# Interface swaps in a minibinder against a bacterial modulator protein

The target was a bacterial modulator protein.

Target sequence: MSRYQPISCDLYDWLEIAASWQLPVTLTCKDGRQWADKIRTIEAREGVEYLLLHGGERLSLAELATMALNWQGEEKLIRFAPPAPADSQ

Starting binder sequence: SEEERIIEEFLRLARAVEERGDEEARRRLEEIVRRHEKMLMDYSFAAIGLMRANRGNPELVAALREAARLIVPFVQAVQNQ

Predicted structure:
């Protein structure tokens, strides 16, 4: 299997896997901010879901653009929002 | 079912380790992992899917997340010994 395909409509599953497996992740927000951490848990407050990071930060799923992680020796990039045009980066 | 009883026992022991550092519980958890590693991980993956399928039930999602949180790191710790 040379490239991991996302589980169908299961992008949220990768967040739960990253949290449960305590994987180091790189999270990129839609505004370009970036976090290298582990996800402690996923919580909901007033209908909004957040990642609680080990460093204490809360990052709403609405702010999240991508998560990069290593899964079983393969690098995976999970996209939660439409990607920014490559030319603009 | 037998798998359900094993999972329930695992979770009970894992909480005992987490809450009070119960060393006998830790040793029993290690035995369960050695015998049932695949079943524990299969359960944890299934729990991920069930969390997604039941997003309208926050109590069930929290319970499933707690189960995976208790199982996966411990199994991995035993595998790395």

All structures and binding outcomes were computed predictions, and none was tested by experiment.

## Trial 1

The swaps p.Ile48Arg and p.Pro73Glu were made in the starting binder, the first working design. Ile48, in helix 2, had rested against target Asp13, Glu16 and Ile17, while Pro73, in helix 3, had grazed target Ser20. Predicted affinity decreased relative to the working design, which was kept. The variant could not be placed reliably; a long, charged arginine may have fitted poorly beside target Ile17, despite the nearby acids.

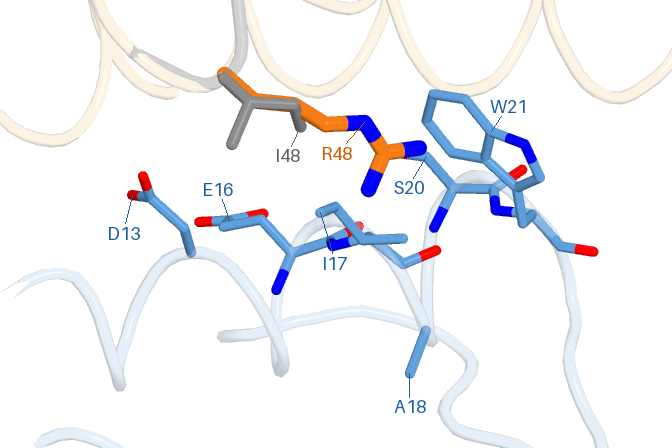
The p.Ile48Arg swap is overlaid on the earlier pose (old side chain gray, new orange), with target residues including Asp13, Glu16 and Ile17 in blue. In every panel, a dashed line is a polar contact in that particular model; the discussion ignores those that don't recur across predictions.

## Trial 2

This trial combined p.Met41Val, p.Met51Lys, p.Arg65Leu and p.Gln76Trp. Met41 and, marginally, Gln76 had touched target Trp21. Met51 had contacted target Glu16, with which binder Arg65 formed a salt bridge while hydrogen bonding to the target Ile42 backbone. The combination was predicted to be unfavorable and was dropped. No dependable pose emerged, although leucine's inability to replace the polar bonds of Arg65 offered one explanation.

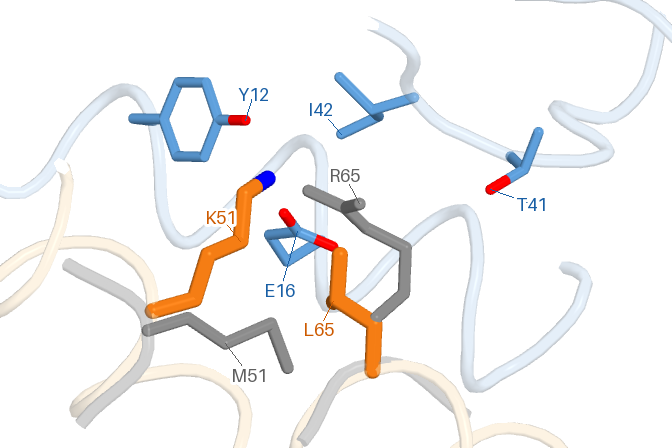
The p.Arg65Leu and p.Met51Lys swaps are overlaid on the earlier pose near target Glu16 and Ile42.

## Trial 3

The swaps were p.Phe45Gln, p.Arg52Leu, p.Arg55Lys and p.Ala68Asp. Phe45 had leaned on target Trp21 and Trp71, Arg52 and Arg55 had paired with target Asp13 and Glu49, respectively, and Ala68 had brushed target Ser20. The variant's predicted affinity decreased, and it was discarded. Its placement was uncertain, but losing both an aromatic ring and a positive charge plausibly contributed.

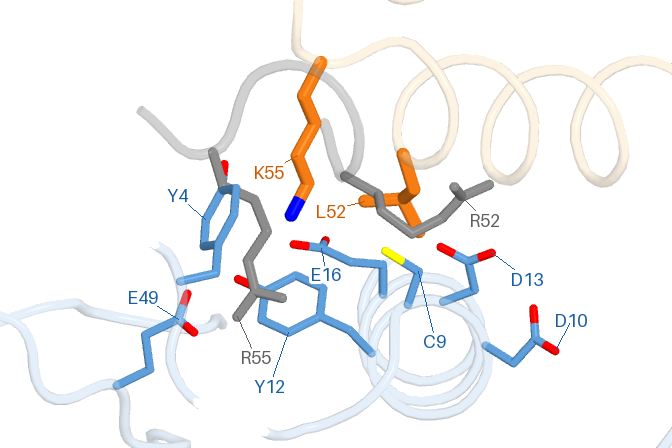
The p.Arg52Leu and p.Arg55Lys swaps are shown with target Tyr12, Asp13 and Glu49.

## Trial 4

This trial introduced p.Ile48Phe, p.Arg52Tyr, p.Arg55Asn and p.Val72Ile. Ile48 had lain against the target helix, both arginines had formed salt bridges, and Val72 had contacted target Ser20 and Trp21. With these swaps, the binder ended up binding worse in the prediction, and none was kept. No clear pose resulted; the neutral replacements could not form salt bridges, and the larger Phe48 may have crowded the helix.

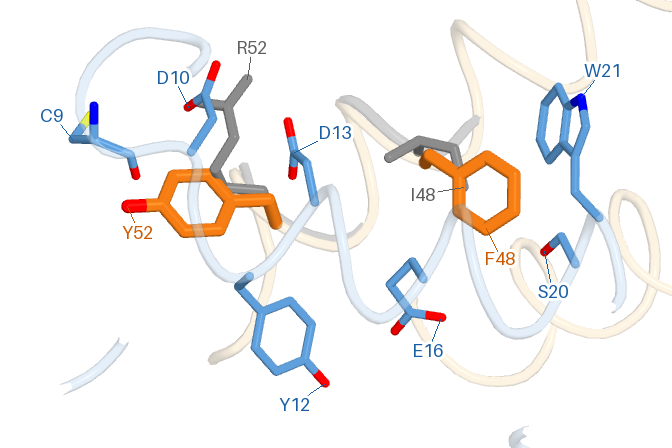
The p.Ile48Phe and p.Arg52Tyr swaps are overlaid on the earlier pose near target Asp13 and Glu16.

## Trial 5

The swaps p.Leu50Met and p.Pro73Asp replaced a leucine without stable target contact and the proline bordering target Ser20. Predicted affinity turned out higher, and the variant became the working design. Neither new residue steadily touched the target. Elsewhere, binder Glu37 and Met41 gained contact with target Tyr4, including a hydrogen bond from Glu37, while binder Phe45 left target Trp21. Removing a proline may have regularized helix 3, but the contacts did not reveal which swap mattered.

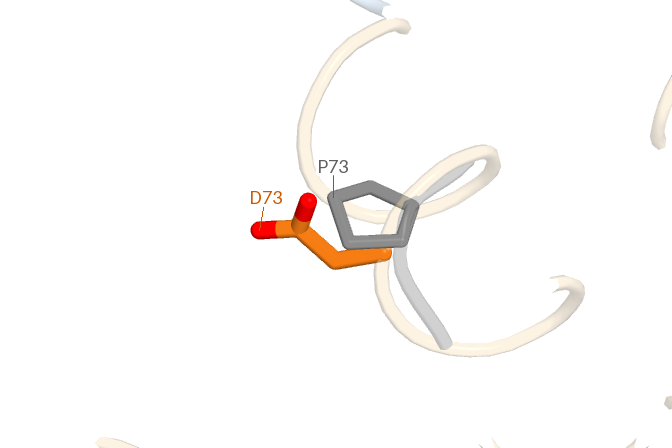
The p.Pro73Asp swap is shown with the old binder overlaid on the new pose and no target residue near enough to draw.

## Trial 6

This trial paired p.Phe45Leu with p.Ile48Val. Phe45 now lay against target Tyr4, Gln5, Pro6, Ile17 and Trp71, and Ile48 against target Asp13, Glu16 and Ile17. Relative to the working design, predicted affinity decreased sharply, and the pair was rejected. No reliable complex was obtained. Shrinking neighboring hydrophobic residues together may have left too little packing in this background.

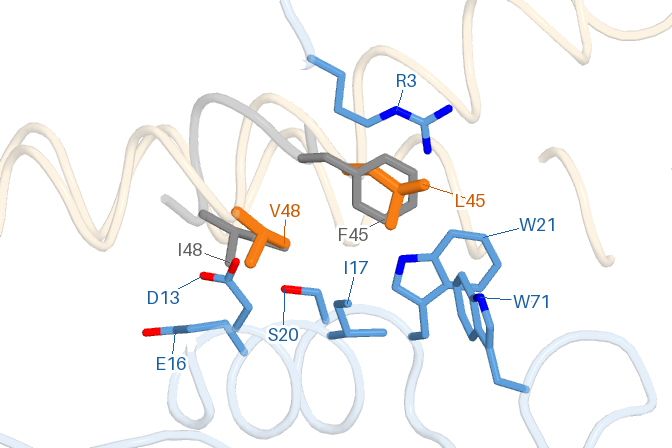
The p.Phe45Leu and p.Ile48Val swaps are shown with target Ile17, Trp21 and Trp71.

## Trial 7

The swaps were p.Glu37Gln, p.Phe45Met, p.Arg52Pro and p.Gln79Ser. Glu37 and Gln79 had hydrogen bonded to target Tyr4, which binder Phe45 also touched; Arg52 had contacted target Asp10 and Tyr12 and bridged to target Asp13. The set was computed to be strongly unfavorable and was dropped. The pose was unresolved, but proline removed the charge and probably distorted helix 2.

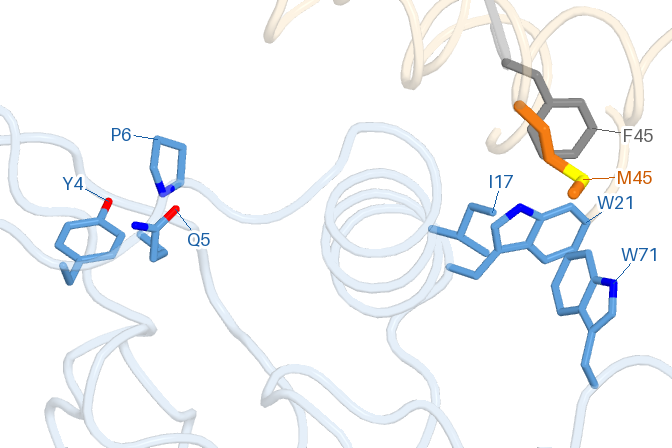
The p.Phe45Met swap is shown with target Tyr4, Pro6, Ile17 and Trp71.

## Trial 8

This trial combined p.Arg35Ala, p.Phe45Leu, p.Ile48Leu and p.Met50Glu. Phe45 and Ile48 had both touched target Ile17, whereas Arg35 and Met50 had no persistent partners. The variant's predicted affinity decreased greatly, and it was discarded. It had no trustworthy pose, though reshaping both hydrophobic side chains may have spoiled their joint fit.

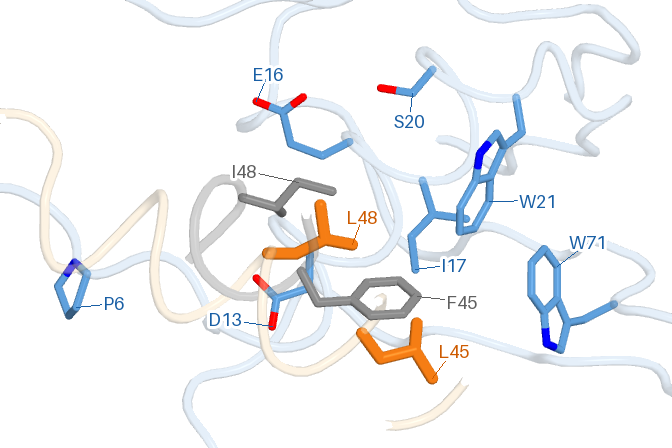
The p.Phe45Leu and p.Ile48Leu swaps are shown with target Glu16, Ile17 and Trp71.

## Trial 9

The swaps p.Phe45Trp and p.Ile48Met altered the same pair beside target Ile17. Here the binder ended up with far worse predicted binding, and the working design stood. Placement was again uncertain. The bulky indole and flexible methionine may have matched the surface poorly despite remaining hydrophobic.

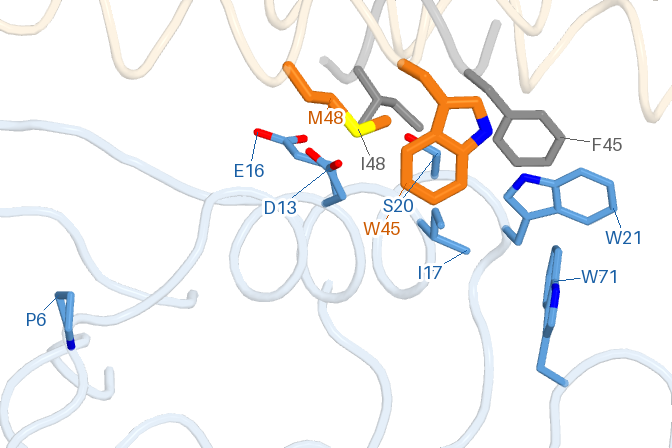
The p.Phe45Trp and p.Ile48Met swaps are shown with target Ile17, Trp21 and Trp71.

## Trial 10

This trial introduced p.Arg55Val and p.Val75Ile. Arg55, in a loop, had rested on target Tyr12 and paired with target Glu49; Val75 had skimmed target Tyr4. Computed affinity turned out much lower, and neither swap was retained. No firm pose emerged, but loss of the loop's salt bridge was a plausible cause.

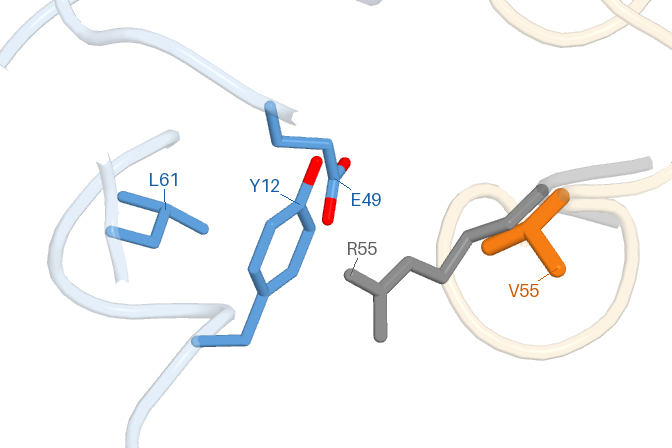
The p.Arg55Val swap is overlaid on the earlier pose near target Tyr12, Glu49 and Leu61.

## Trial 11

The swaps were p.Arg35Glu, p.Phe45Leu, p.Ile48Val and p.Arg69Ser. Arg35 had lacked a steady partner, Phe45 and Ile48 had shared target Ile17, and Arg69 had grazed target Ser20. Predicted affinity decreased against the working design, which was retained. Leu45 touched target Ile17, Trp21 and Trp71, Val48 kept isoleucine's partners, and binder Ser44 and Arg52 gained packing on target Trp21 and Asp13, respectively. However, binder positions 37, 41 and 45 all lost target Tyr4, which may have outweighed those gains.

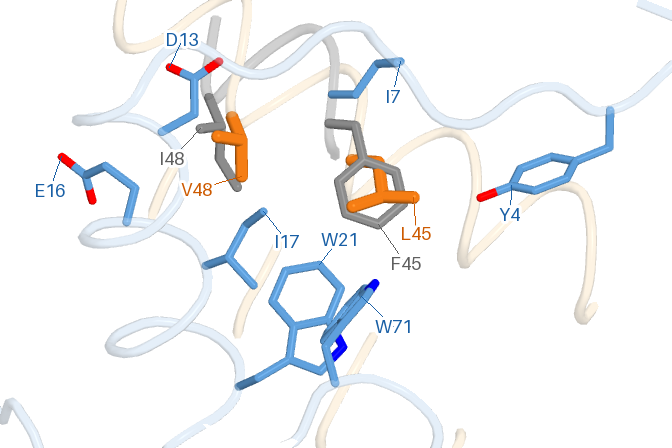
The p.Phe45Leu and p.Ile48Val swaps are shown with target Tyr4, Ile17, Trp21 and Trp71.

## Trial 12

This trial combined p.Ile48Asn, p.Gly49Arg, p.Arg52Thr and p.Gln76Tyr. Ile48, Arg52 and, faintly, Gly49 had contacted target Asp13, while Gln76 had lain against target Trp21. The combination was predicted to be highly unfavorable and was rejected. The complex remained ill defined; a polar residue at position 48 and removal of the Arg52 salt bridge were both possible liabilities.

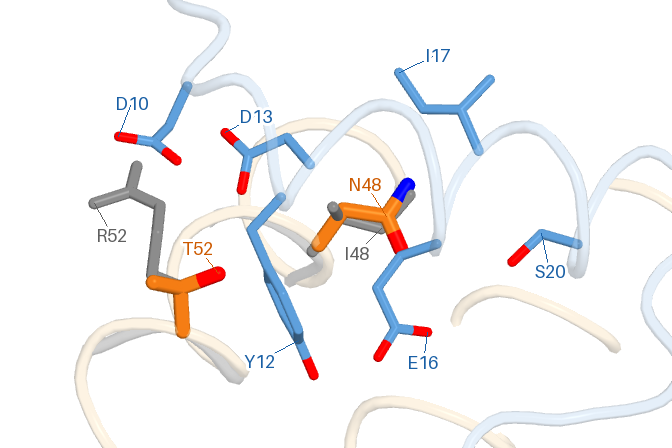
The p.Ile48Asn and p.Arg52Thr swaps are overlaid on the earlier pose near target Asp13, Glu16 and Ile17.

## Trial 13

The swaps were p.Phe45Leu and p.Ala68Phe. Phe45 had contacted target Tyr4, Gln5, Pro6, Ile17 and Trp71, while Ala68 had scarcely reached target Ser20. The variant's predicted affinity increased greatly, and it became the working design.

The pose shifted, seating Leu45 against target Trp14 and Ile17, and Phe68 against target Ile17 and Ser20. Binder Glu37 and Met41 released target Tyr4, but Met41 reached target Trp71, and binder Lys38 gained packing and a backbone hydrogen bond with target Gln72. Because Leu45 had previously appeared only in poorer variants, the new ring on helix 3 may have complemented it by covering target Ile17 from another side. Neither swap was tested alone.

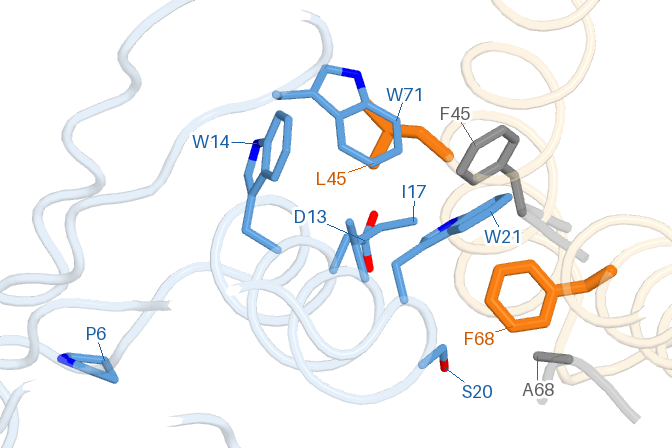
The p.Phe45Leu and p.Ala68Phe swaps are shown with target Trp14, Ile17 and Ser20.

## Trial 14

This trial paired p.Ile48Val with p.Val72Tyr. Ile48 had touched target Asp13, Glu16 and Ile17, and Val72 had touched target Ser20 and Trp21. With this pair, the binder ended up binding far worse in the model, and the variant was dropped. Val48 preserved its contacts, Tyr72 touched only target Trp21, and binder Asp42 gained a hydrogen bond to target Gln72. Binder Gln76, however, lost both its packing against target Trp21 and its hydrogen bond to that residue's backbone, suggesting that the bulky tyrosine displaced it.

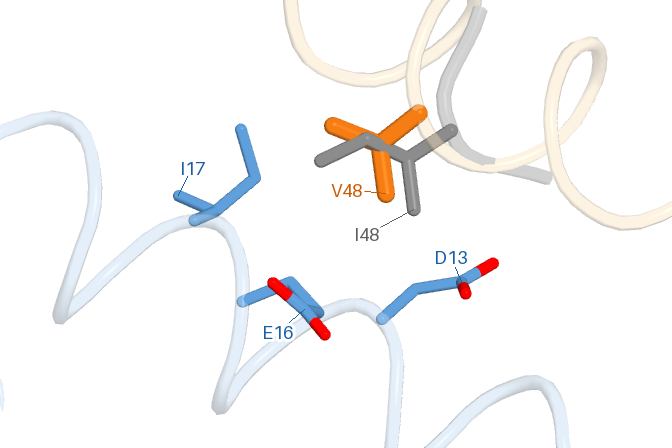
The p.Ile48Val swap is shown with target Asp13, Glu16 and Ile17.

## Trial 15

The swaps were p.Met41Ser and p.Asp42Leu. Met41 had nestled against target Trp21, Trp71 and Gln72, and binder Asp42 had brushed the latter two. Predicted affinity turned out far lower, and the working design was unchanged. No reliable pose was found, but serine was probably too short and polar to replace methionine against the tryptophans.

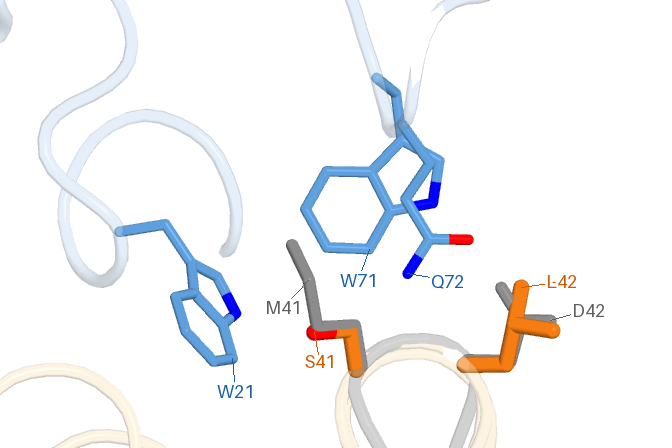
The p.Met41Ser and p.Asp42Leu swaps are shown with target Trp21, Trp71 and Gln72.

## Trial 16

This trial combined p.Arg12Ser, p.Val33Ile, p.Ile48Val and p.Gly49Arg. Binder Arg12 and Val33 had made no lasting target contact, Ile48 had lain on the target helix, and Gly49 had just reached target Asp13. Predicted affinity increased over the working design, and all four swaps were carried forward.

Arg49 formed a salt bridge with target Asp10 and leaned on target Asp13, while Val48 kept isoleucine's partners. At target Gln72, a hydrogen bond from binder Asp42 replaced the backbone bond involving binder Lys38. The added charge pairing was a likely contributor, although it was not isolated. Arg49 had also appeared in trial 12, but without a hydrophobic residue 48 or Arg52 beside it.

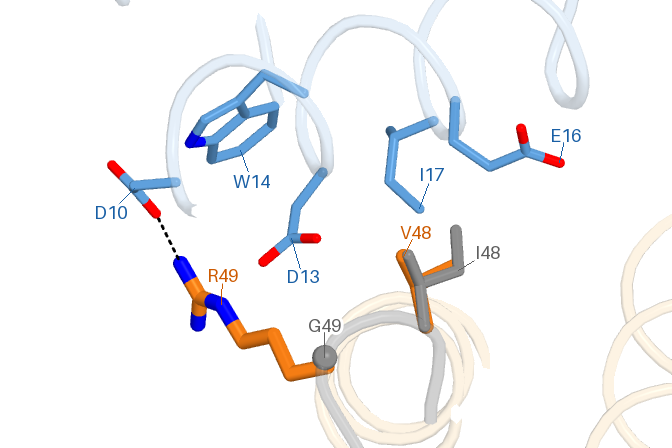
The p.Ile48Val and p.Gly49Arg swaps are shown with target Asp10, Asp13 and Ile17.

## Trial 17

The swaps were p.His36Asn, p.Met50Glu, p.Phe68Leu and p.Asp73Lys. Only Phe68 had steadily contacted the target, at Ile17 and Ser20. The set had essentially no predicted effect on binding, and the working design was kept. Leu68 merely grazed target Ser20, and binder Lys38 traded packing on target Gln72 for a backbone hydrogen bond. The contacts did not clearly explain why losing the ring cost so little.

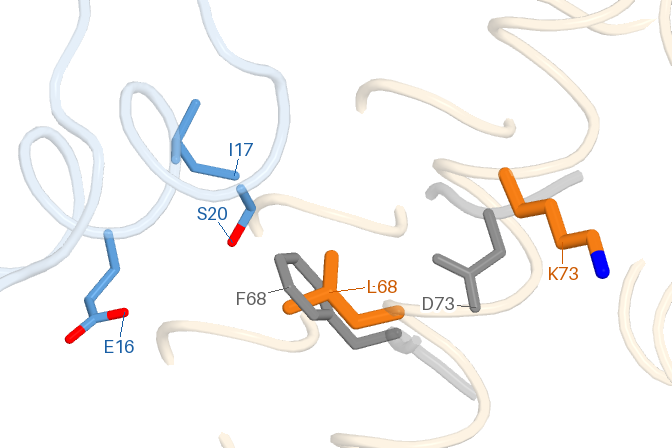
The p.Phe68Leu and p.Asp73Lys swaps are shown with target Glu16, Ile17 and Ser20.

## Final design and target preferences

The best design came from trial 16 and was predicted to bind far better than the start. It carried p.Arg12Ser, p.Val33Ile, p.Phe45Leu, p.Ile48Val, p.Gly49Arg, p.Leu50Met, p.Ala68Phe and p.Pro73Asp, and its interface was modelled with confidence.

Final binder sequence: SEEERIIEEFLSLARAVEERGDEEARRRLEEIIRRHEKMLMDYSLAAVRMMRANRGNPELVAALREAFRLIVDFVQAVQNQ

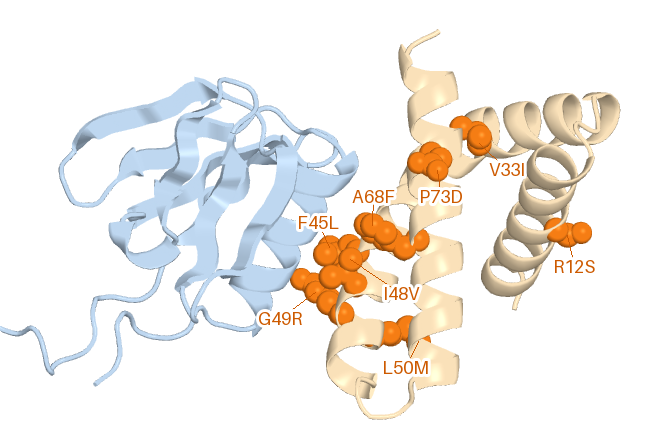
The final complex is shown with the target pale blue, the binder pale orange and side chains differing from the start as orange spheres.

The predictions favored hydrophobic coverage of target Ile17 and Trp21. Binder Leu45, Val48 and Phe68 surrounded the former, while binder Met41, Ile71, Val72 and Val75 met the latter. Position 41 appeared to suit a long nonpolar side chain, and position 48 isoleucine or valine. Leu45 was favored when introduced with Phe68, although leucine at 68 was later tolerated.

Around this core, the predictions favored arginines at binder positions 49 and 52, facing target Asp10 and Asp13. Polar side chains completed the interface, with hydrogen bonds from binder Ser44 and Gln76 to target Trp21, and from binder Asp42 to target Gln72.

They disfavored variants with a small polar residue at binder position 41, polar or aromatic residues at 48, tyrosine at 72, or loss of arginine at 52 or 55. Because every trial combined swaps, these preferences for individual positions remained inferences.